# Editing a minibinder against a GlcG-related protein

The target is an adenosylcobalamin biosynthesis, GlcG-related protein from Pseudomonadota.

Target sequence: MRFMLVSILMAISMAATARAEPPPSIKIGQLTIETALQMARAALDECRKAGYQVAVTVVDRDGVTQLSERDTLAAPVASTISFEKAYTSAMFEAKGSDLAKFPDRAGLGSANAHLLFSAGSVPIKAGGYFYGAIGVSGTPSGALDEQCAQAGLNAVSDALEMQ

Starting binder, a 75-residue miniprotein: HIPRFTLNFVGFNLPGDTPEEMAEAIVEEFKGYESPRLLAEYVLIRMKSNGFDPADIAEVKEAIEELLDEYEANS

Predicted structure:
């Protein structure tokens, strides 16, 4: 009995140490500027179809701006808001509409001045990669802003999937 | 000393040398929030996007669930 218990413990210990070693590097997704431009124009055009001039921001996975686009008559503040929406969507890897329901917003907003928990952004996920996010501001509602952001993603998602 | 696990999540540094230590850091940071399990879910998503080993992520997730179950049982 005592000998068997020691053997079982040693077997468990040996199994616990058999974990694979982490790789020395990883591959991450980064949009080309051409893809970011195509995405942003499609988002802007969707909002134009609805009768609105908007600002669109595309950020990478770290929330760093790749592209900021403001339609001719869009308010200058819409550029700031579209960035904050995109940044937040990238940090949480979630749609702005889902984040807008988040009950902990006030505490997290104090931790980072760029956080804006509002509808109007989508994460850019395709083919097993996370590329960042796209945010839109300038329509009367966050839901319509997000519809425009989604249209931007839809314009490029097939190409990103087929790489 | 550089911890085996290091993630910056929305300005929170979440270090650890083991999956259990990483889970403790995550739970300690978010246990006082209204939706700590949802916040932890977003941390796990960020771990995946940063190339953490899936086995390590699974261990961190299990440890988080145990710690939050204990916290809730004691509150």
């Amino acid at each position: 009995m005592r000998f068997m218990l020691v053997s079982i413990l040693m077997a468990i210990s040996m199994a616990a140490t058999a974990r694979a070693e982490p790789p020395p590097s990883i591959k991450i997704g980064q949009l080309t500027i051409e893809t970011a431009l195509q995405m942003a124009r499609a988002a802007l055009d969707e909002c134009r179809k609805a009768g609105y001039q908007v600002a669109v921001t595309v950020v990478d996975r770290d929330g760093v701006t790749q592209l900021s686009e403001r339609d001719t008559l869009a308010a200058p503040v819409a550029s700031t808001i579209s960035f904050e929406k995109a940044y937040t969507s990238a940090m949480f890897e979630a749609k702005g509409s889902d984040l807008a329901k988040f009950p902990d917003r006030a505490g997290l907003g104090s931790a980072n001045a760029h956080l804006l928990f509002s509808a109007g952004s989508v994460p850019i996920k395709a083919g097993g990669y996370f590329y960042g996010a796209i945010g839109v501001s300038g329509t009367p509602s966050g839901a319509l802003d997000e519809q425009c952001a989604q249209a931007g993603l839809n314009a490029v998602s097939d190409a990103l999937e087929m790489q | 000393h550089i911890p085996r696990f290091t993630l910056n999540f929305v300005g929170f540094n979440l270090p650890g040398d083991t999956p259990e230590e990483m889970a403790e850091a995550i739970v300690e940071e978010f246990k006082g929030y209204e939706s700590p399990r949802l916040l932890a879910e977003y941390v796990l998503i960020r771990m995946k996007s940063n190339g953490f080993d899936p086995a390590d992520i699974a261990e961190v997730k299990e440890a988080i669930e145990e710690l939050l179950d204990e916290y809730e049982a004691n509150s």

All structures and binding effects here are model predictions, and experiments might show otherwise.

## Helix 2 and the strands

In the binder's helix 2, L38 rests on target F102, while R46 forms a salt bridge with target E93 and a hydrogen bond to the backbone of target R61. How would L38Q with R46V change the interaction? It would weaken it greatly, the prediction says, leaving no reliable pose. Glutamine is a more polar partner for a ring, and valine lacks arginine's reach and charge; either could matter.

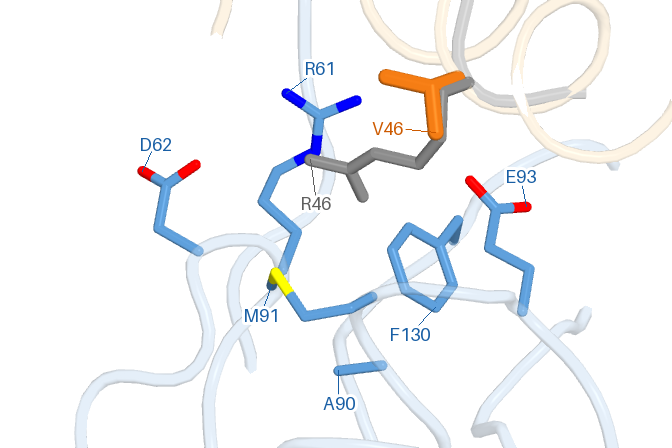
R46V overlaid on the earlier pose near R61 and E93, with the old side chain gray, the new one orange and target residues blue. These views use one predicted model apiece and draw its polar contacts as dashes; some don't hold up in repeat predictions, and the text doesn't count them.

Binder F9, on strand 1, touches target F92, and the loop residue V10 touches target F92 and L115. Do F9M and V10I make it bind better? No, predicted binding is far worse, with no clear placement. Both residues stay hydrophobic, so shape may matter, perhaps through the loss of the ring at 9.

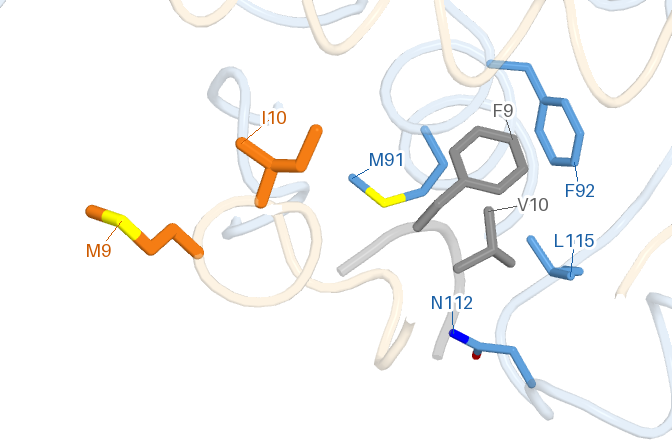
F9M and V10I overlaid on the earlier pose near target M91, F92 and L115.

Binder F12, on strand 2, lies against target L108 and A111, and E59, in helix 3, pairs with target R19. Compare the F12L, E59S variant with the running best: which binds more tightly? The running best, by a wide computed margin. The variant docks uncertainly, possibly because it gives up both a broad ring and a charge.

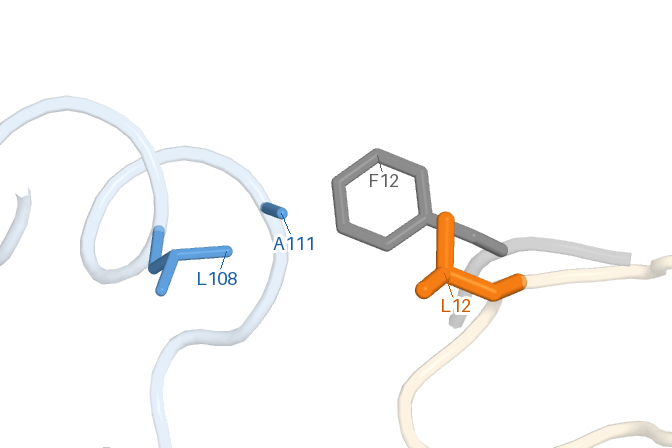
F12L overlaid on the earlier pose near target L108 and A111.

V10E alters the binder's contact with target F92 and L115, and R46S its bridge to target E93. Is this bad news for binding? Yes, very bad in the prediction, which settles on no pose. Burying a carboxylate among hydrophobic groups is probably costly, and serine cannot replace the bridge.

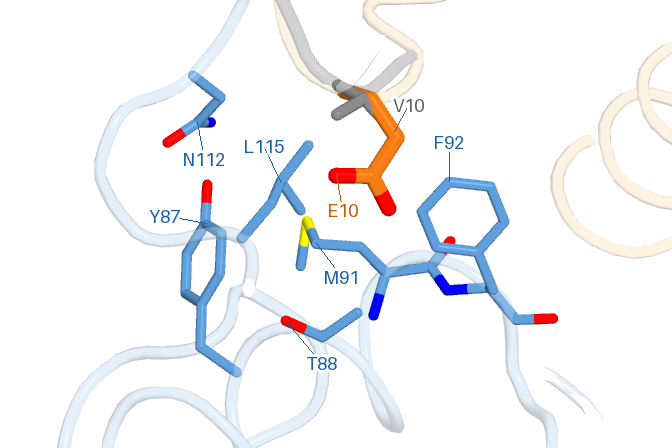
V10E overlaid on the earlier pose near target F92 and L115.

## Around target F102 and L108

Binder L38 and L39 both touch target F102, and L39 also reaches target D104 and L108. Up, down or flat: where do L38D and L39H send predicted binding? Far down, without a dependable complex. Polar groups likely suit this oily patch poorly.

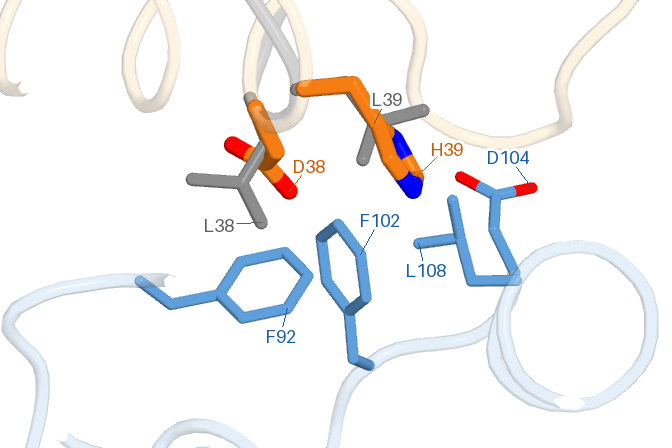
L38D and L39H overlaid on the earlier pose near target F102, D104 and L108.

F12Y and L39V change two binder residues that share target L108. Keep, cut or indifferent? Cut; modelled binding worsens sharply and the pose is uncertain. The added hydroxyl may lack a partner, or the shorter valine may leave a gap.

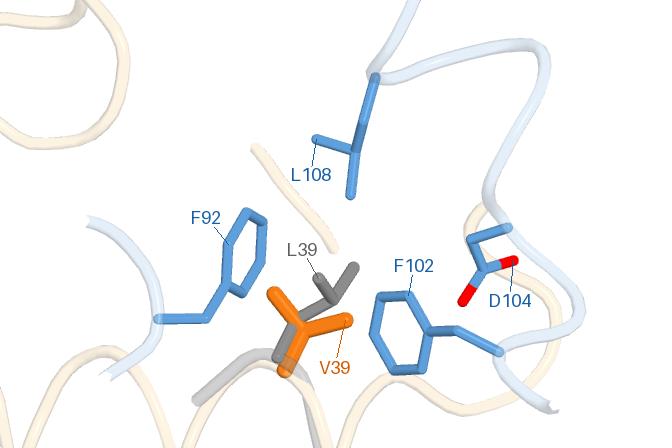
L39V overlaid on the earlier pose near target F102 and L108.

Binder Y33, in a loop, leans on target D104 and L108, while F9 meets target F92. What would F9M with Y33D do to the interaction? It is predicted to weaken it severely, and no convincing pose emerges. Two rings disappear, and the new aspartate could repel target D104.

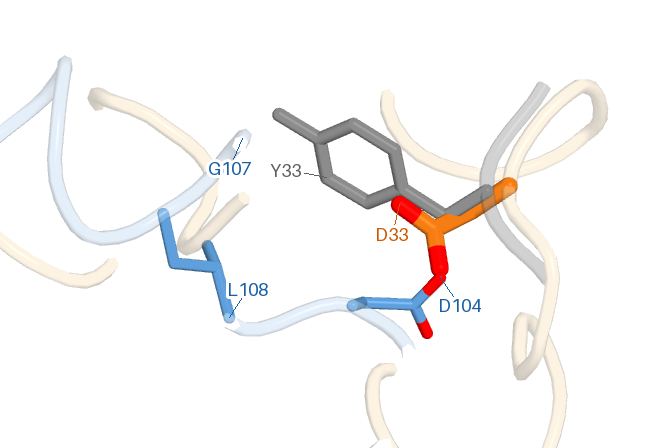
Y33D overlaid on the earlier pose near target D104 and L108.

The binder's loop residue R4 only grazes target R19, whereas L39 sits against target F102, D104 and L108. Do R4E and L39F improve binding? No, computed binding falls steeply, with no trustworthy placement. Phenylalanine may be too bulky here, though the charge reversal cannot be excluded.

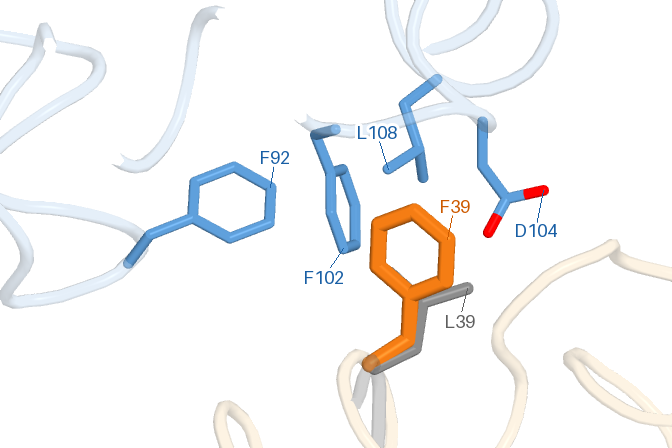
L39F overlaid on the earlier pose near target F102 and L108.

## Toward target R61 and E93

L39F now comes with R46Q, which replaces the binder arginine that holds target E93 and R61. Which should bind more tightly, this variant or the running best? The running best is predicted to, by far; the variant finds no firm pose. Glutamine can hydrogen-bond but cannot form a salt bridge, and crowding at 39 remains possible.

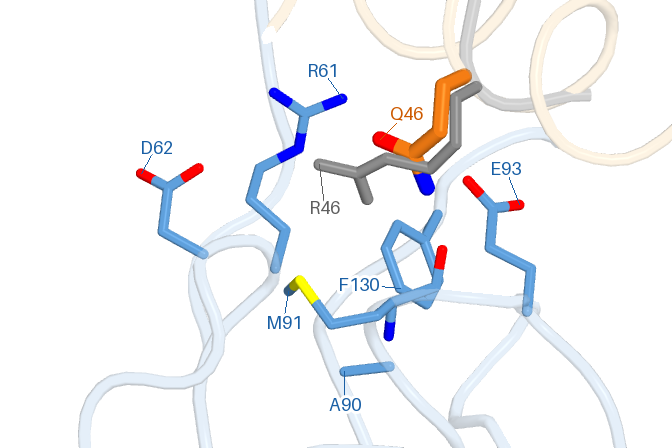
R46Q overlaid on the earlier pose near target R61 and E93.

The binder's loop residue E34 touches target P103 and makes a backbone hydrogen bond to target D104, despite their like charges. S49, in helix 2, hydrogen-bonds to target R61 and E93. Are E34Y and S49R bad news? Yes, predicted binding drops heavily and the placement is unresolved. Any relief of repulsion may be outweighed by putting a long, positive side chain beside target R61.

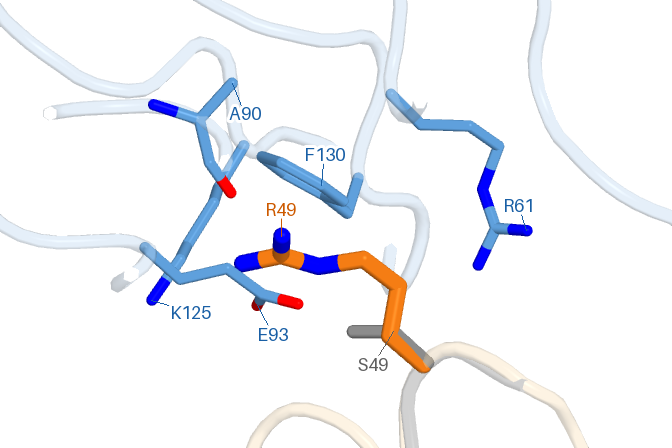
S49R overlaid on the earlier pose near target R61 and E93.

R46K and S49T preserve the charge and the hydroxyl with which the binder meets target R61 and E93. Is that up, down or flat? Far down in the prediction, with no credible pose. Geometry may count here: lysine lacks arginine's flat array of hydrogen-bond donors, and threonine adds a methyl.

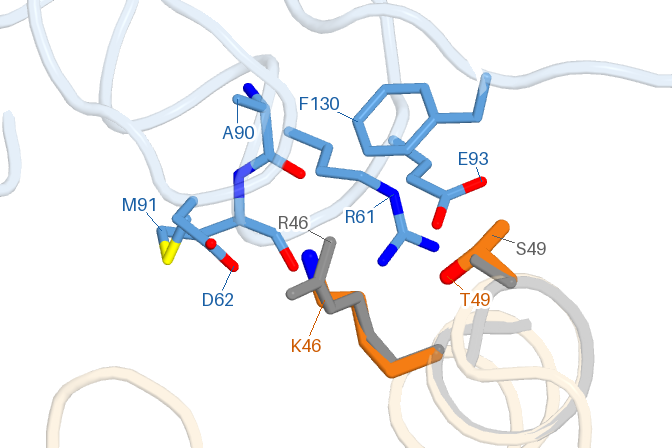
R46K and S49T overlaid on the earlier pose near target R61 and E93.

## The hydrophobic face and the loops

Binder L38 touches target F102, and Y42, one turn along, spans target F92, A94, L99 and F102. What is the call on L38Y with Y42L: keep, cut or indifferent? Indifferent; predicted binding is about level, so the starting design remains the running best. Y38 still meets target F102, while L42 retains only target F92. Binder V10 gains target M91, and binder F12 loses target A111. The new ring may make up for the one removed.

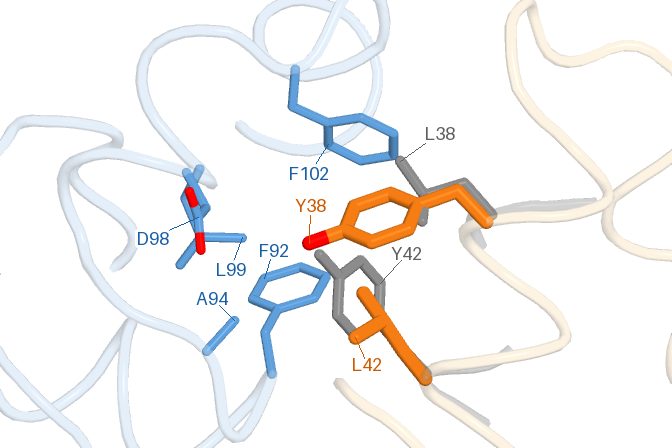
L38Y and Y42L near target F92, L99 and F102.

The binder's loop residue S35 makes a backbone hydrogen bond to target D104, and G51, in another loop, just brushes target I26. How would S35T with G51S affect the interaction? It would weaken it greatly in the model, leaving the pose in doubt. These few contacts do not explain that, though glycine may allow a backbone turn that serine resists.

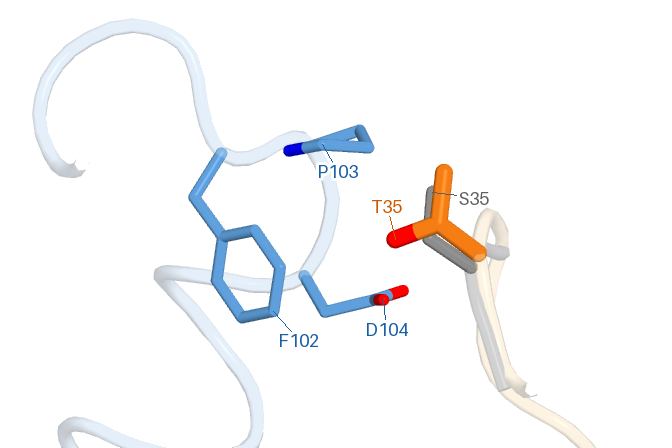
S35T overlaid on the earlier pose near target P103 and D104.

S35T, beside target D104, now comes with D56W, which replaces a helix 3 residue salt-bridged to target R19. Does the binder bind better? Yes, predicted binding rises, and this variant becomes the running best. T35 keeps the backbone bond, adds a hydrogen bond to target D104 and packs against target P103. W56 only skims target A18 and R19, while binder R4, F5 and P19 gain contacts with target E21, P22 and R19, respectively. Threonine's fit is a plausible cause, though not an isolated one, and it shifts suspicion for the previous loss toward G51S.

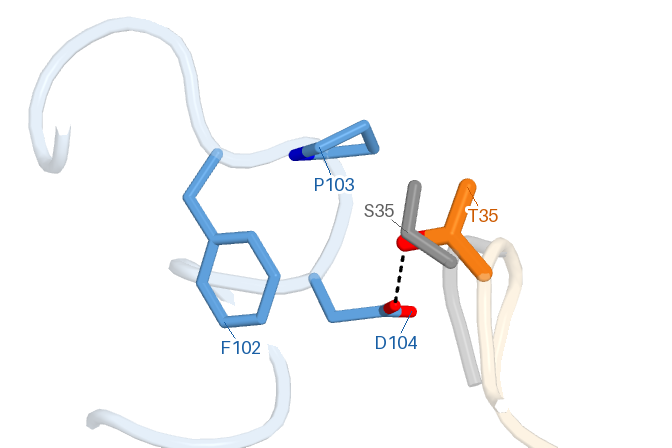
S35T near target P103 and D104.

In this design, binder V10 touches target F92 and L115, and L39 touches target F102 and L108. Set the V10I, L39I variant beside it: which binds more tightly? The variant, as computed, so both edits carry forward. I10 adds target M91 and L108 and a backbone hydrogen bond to target N112. I39 adds target D104, and binder R46 now reaches target M91. Isoleucine seems to fill these spaces well, which makes F9M the likelier problem in its earlier pairing with V10I.

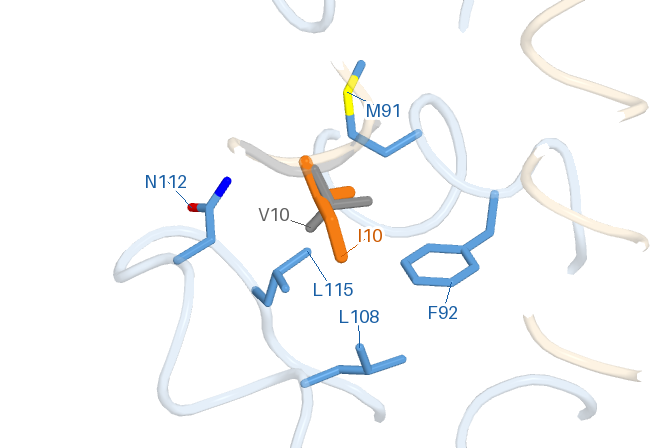
V10I near target M91, F92, N112 and L115.

## The edges and the core

Neither binder E29, in helix 1, nor W56 now has a lasting target contact. Are E29A and the reversal W56D bad news? No, they are good news for predicted binding, and give the new running best. D56 regains its bridge to target R19, and binder N50 hydrogen-bonds to target R61. Some contacts go, including binder I10 with target L108, and binder R4 moves near the like-charged target R19. The restored bridge may help, but A29, which stays clear of the target, could act through the fold, since alanine favors helices.

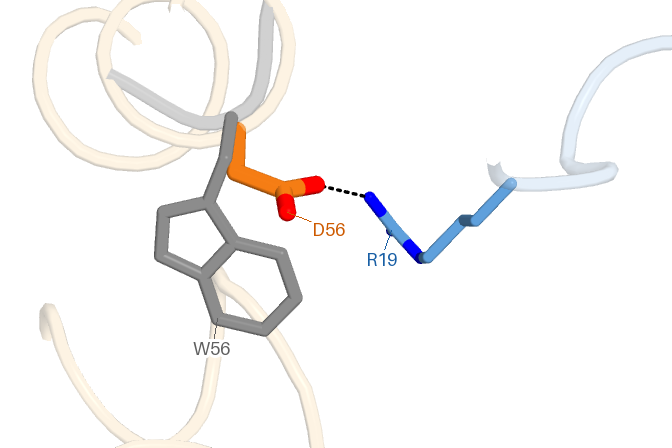
W56D near target R19.

Binder F9 rests on target F92, and N50, in helix 2, has that new bond to target R61. Up, down or flat for F9Y with N50R? Far down, the model predicts. Y9 shifts to target M91, packing on it and bonding to its backbone, and R50 forms a salt bridge with target D62. But binder R46 loses its bridge to target E93 and its bond to the backbone of target A90. The new contacts seem to displace more valuable ones.

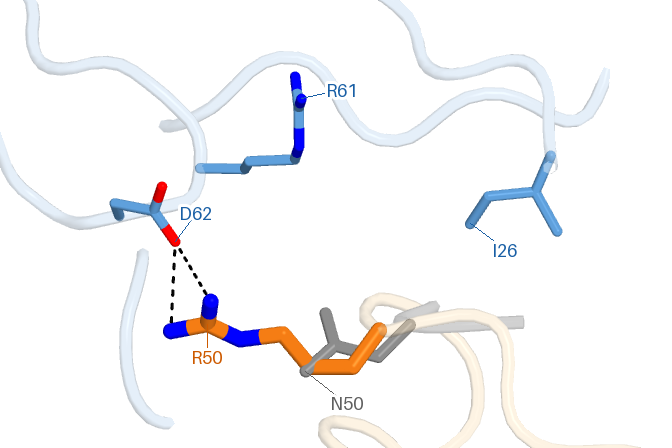
N50R near target R61 and D62.

Binder I39 packs against target F102, D104 and L108, and E59 bridges to target R19. Should I39M with E59Q be kept, cut or met with indifference? Cut; computed binding worsens. M39 loses target D104, and Q59 holds no steady contact. Binder I10 and F12 gain target L108, but binder R46 packs less well. The missing charge or methionine's flexibility could be responsible.

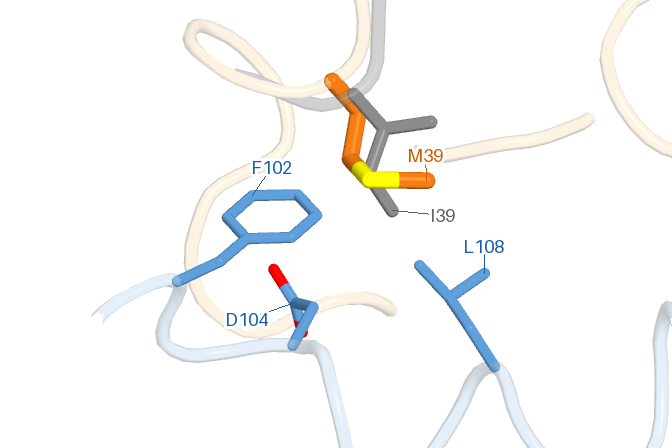
I39M near target F102, D104 and L108.

F9Q replaces the binder ring on target F92, and S49P the serine bonded to target R61 and E93. How would they change the interaction? The prediction is a much weaker one, with no reliable pose. Glutamine offers little hydrophobic surface, while proline removes the hydroxyl and may distort helix 2.

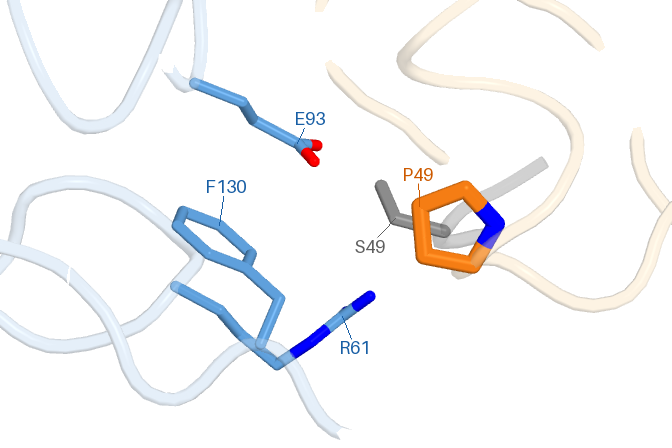
S49P overlaid on the earlier pose near target R61 and E93.

## The whole interface

The best design carries V10I, E29A, S35T and L39I. It is predicted to bind far better than the start, with a confidently modelled interface.

Final sequence: HIPRFTLNFIGFNLPGDTPEEMAEAIVEAFKGYETPRLIAEYVLIRMKSNGFDPADIAEVKEAIEELLDEYEANS

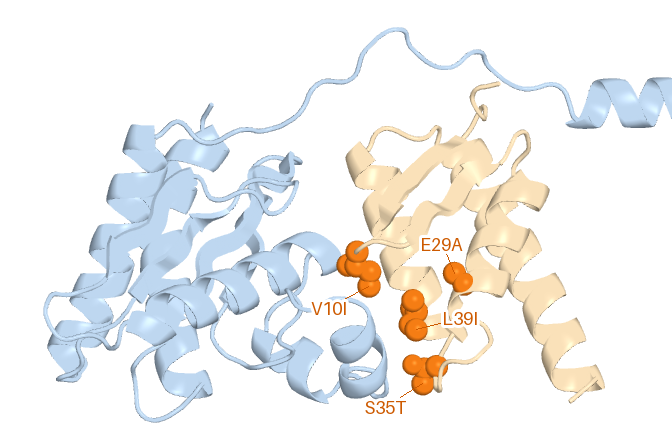
The final complex, with the target pale blue, the binder pale orange and side chains that differ from the start as orange spheres.

What does this target want? Because the edits came in pairs, each preference is an inference. The predictions favor hydrophobic cover over target M91, F92, F102, L108 and L115: on the binder, phenylalanine at 9 and 12, isoleucine at 10 and 39, and tyrosine at 33. Binder positions 38 and 42 accept leucine and tyrosine in either order.

Around that patch, they favor binder T35 against target P103 and D104, binder R46 and a small S49 against target R61 and E93, and acidic residues at binder 56 and 59 facing target R19. They argue against charged or polar groups in the hydrophobic patch, extra bulk at 39 or 49, replacing G51, and new contacts that cost R46 its bridge to target E93.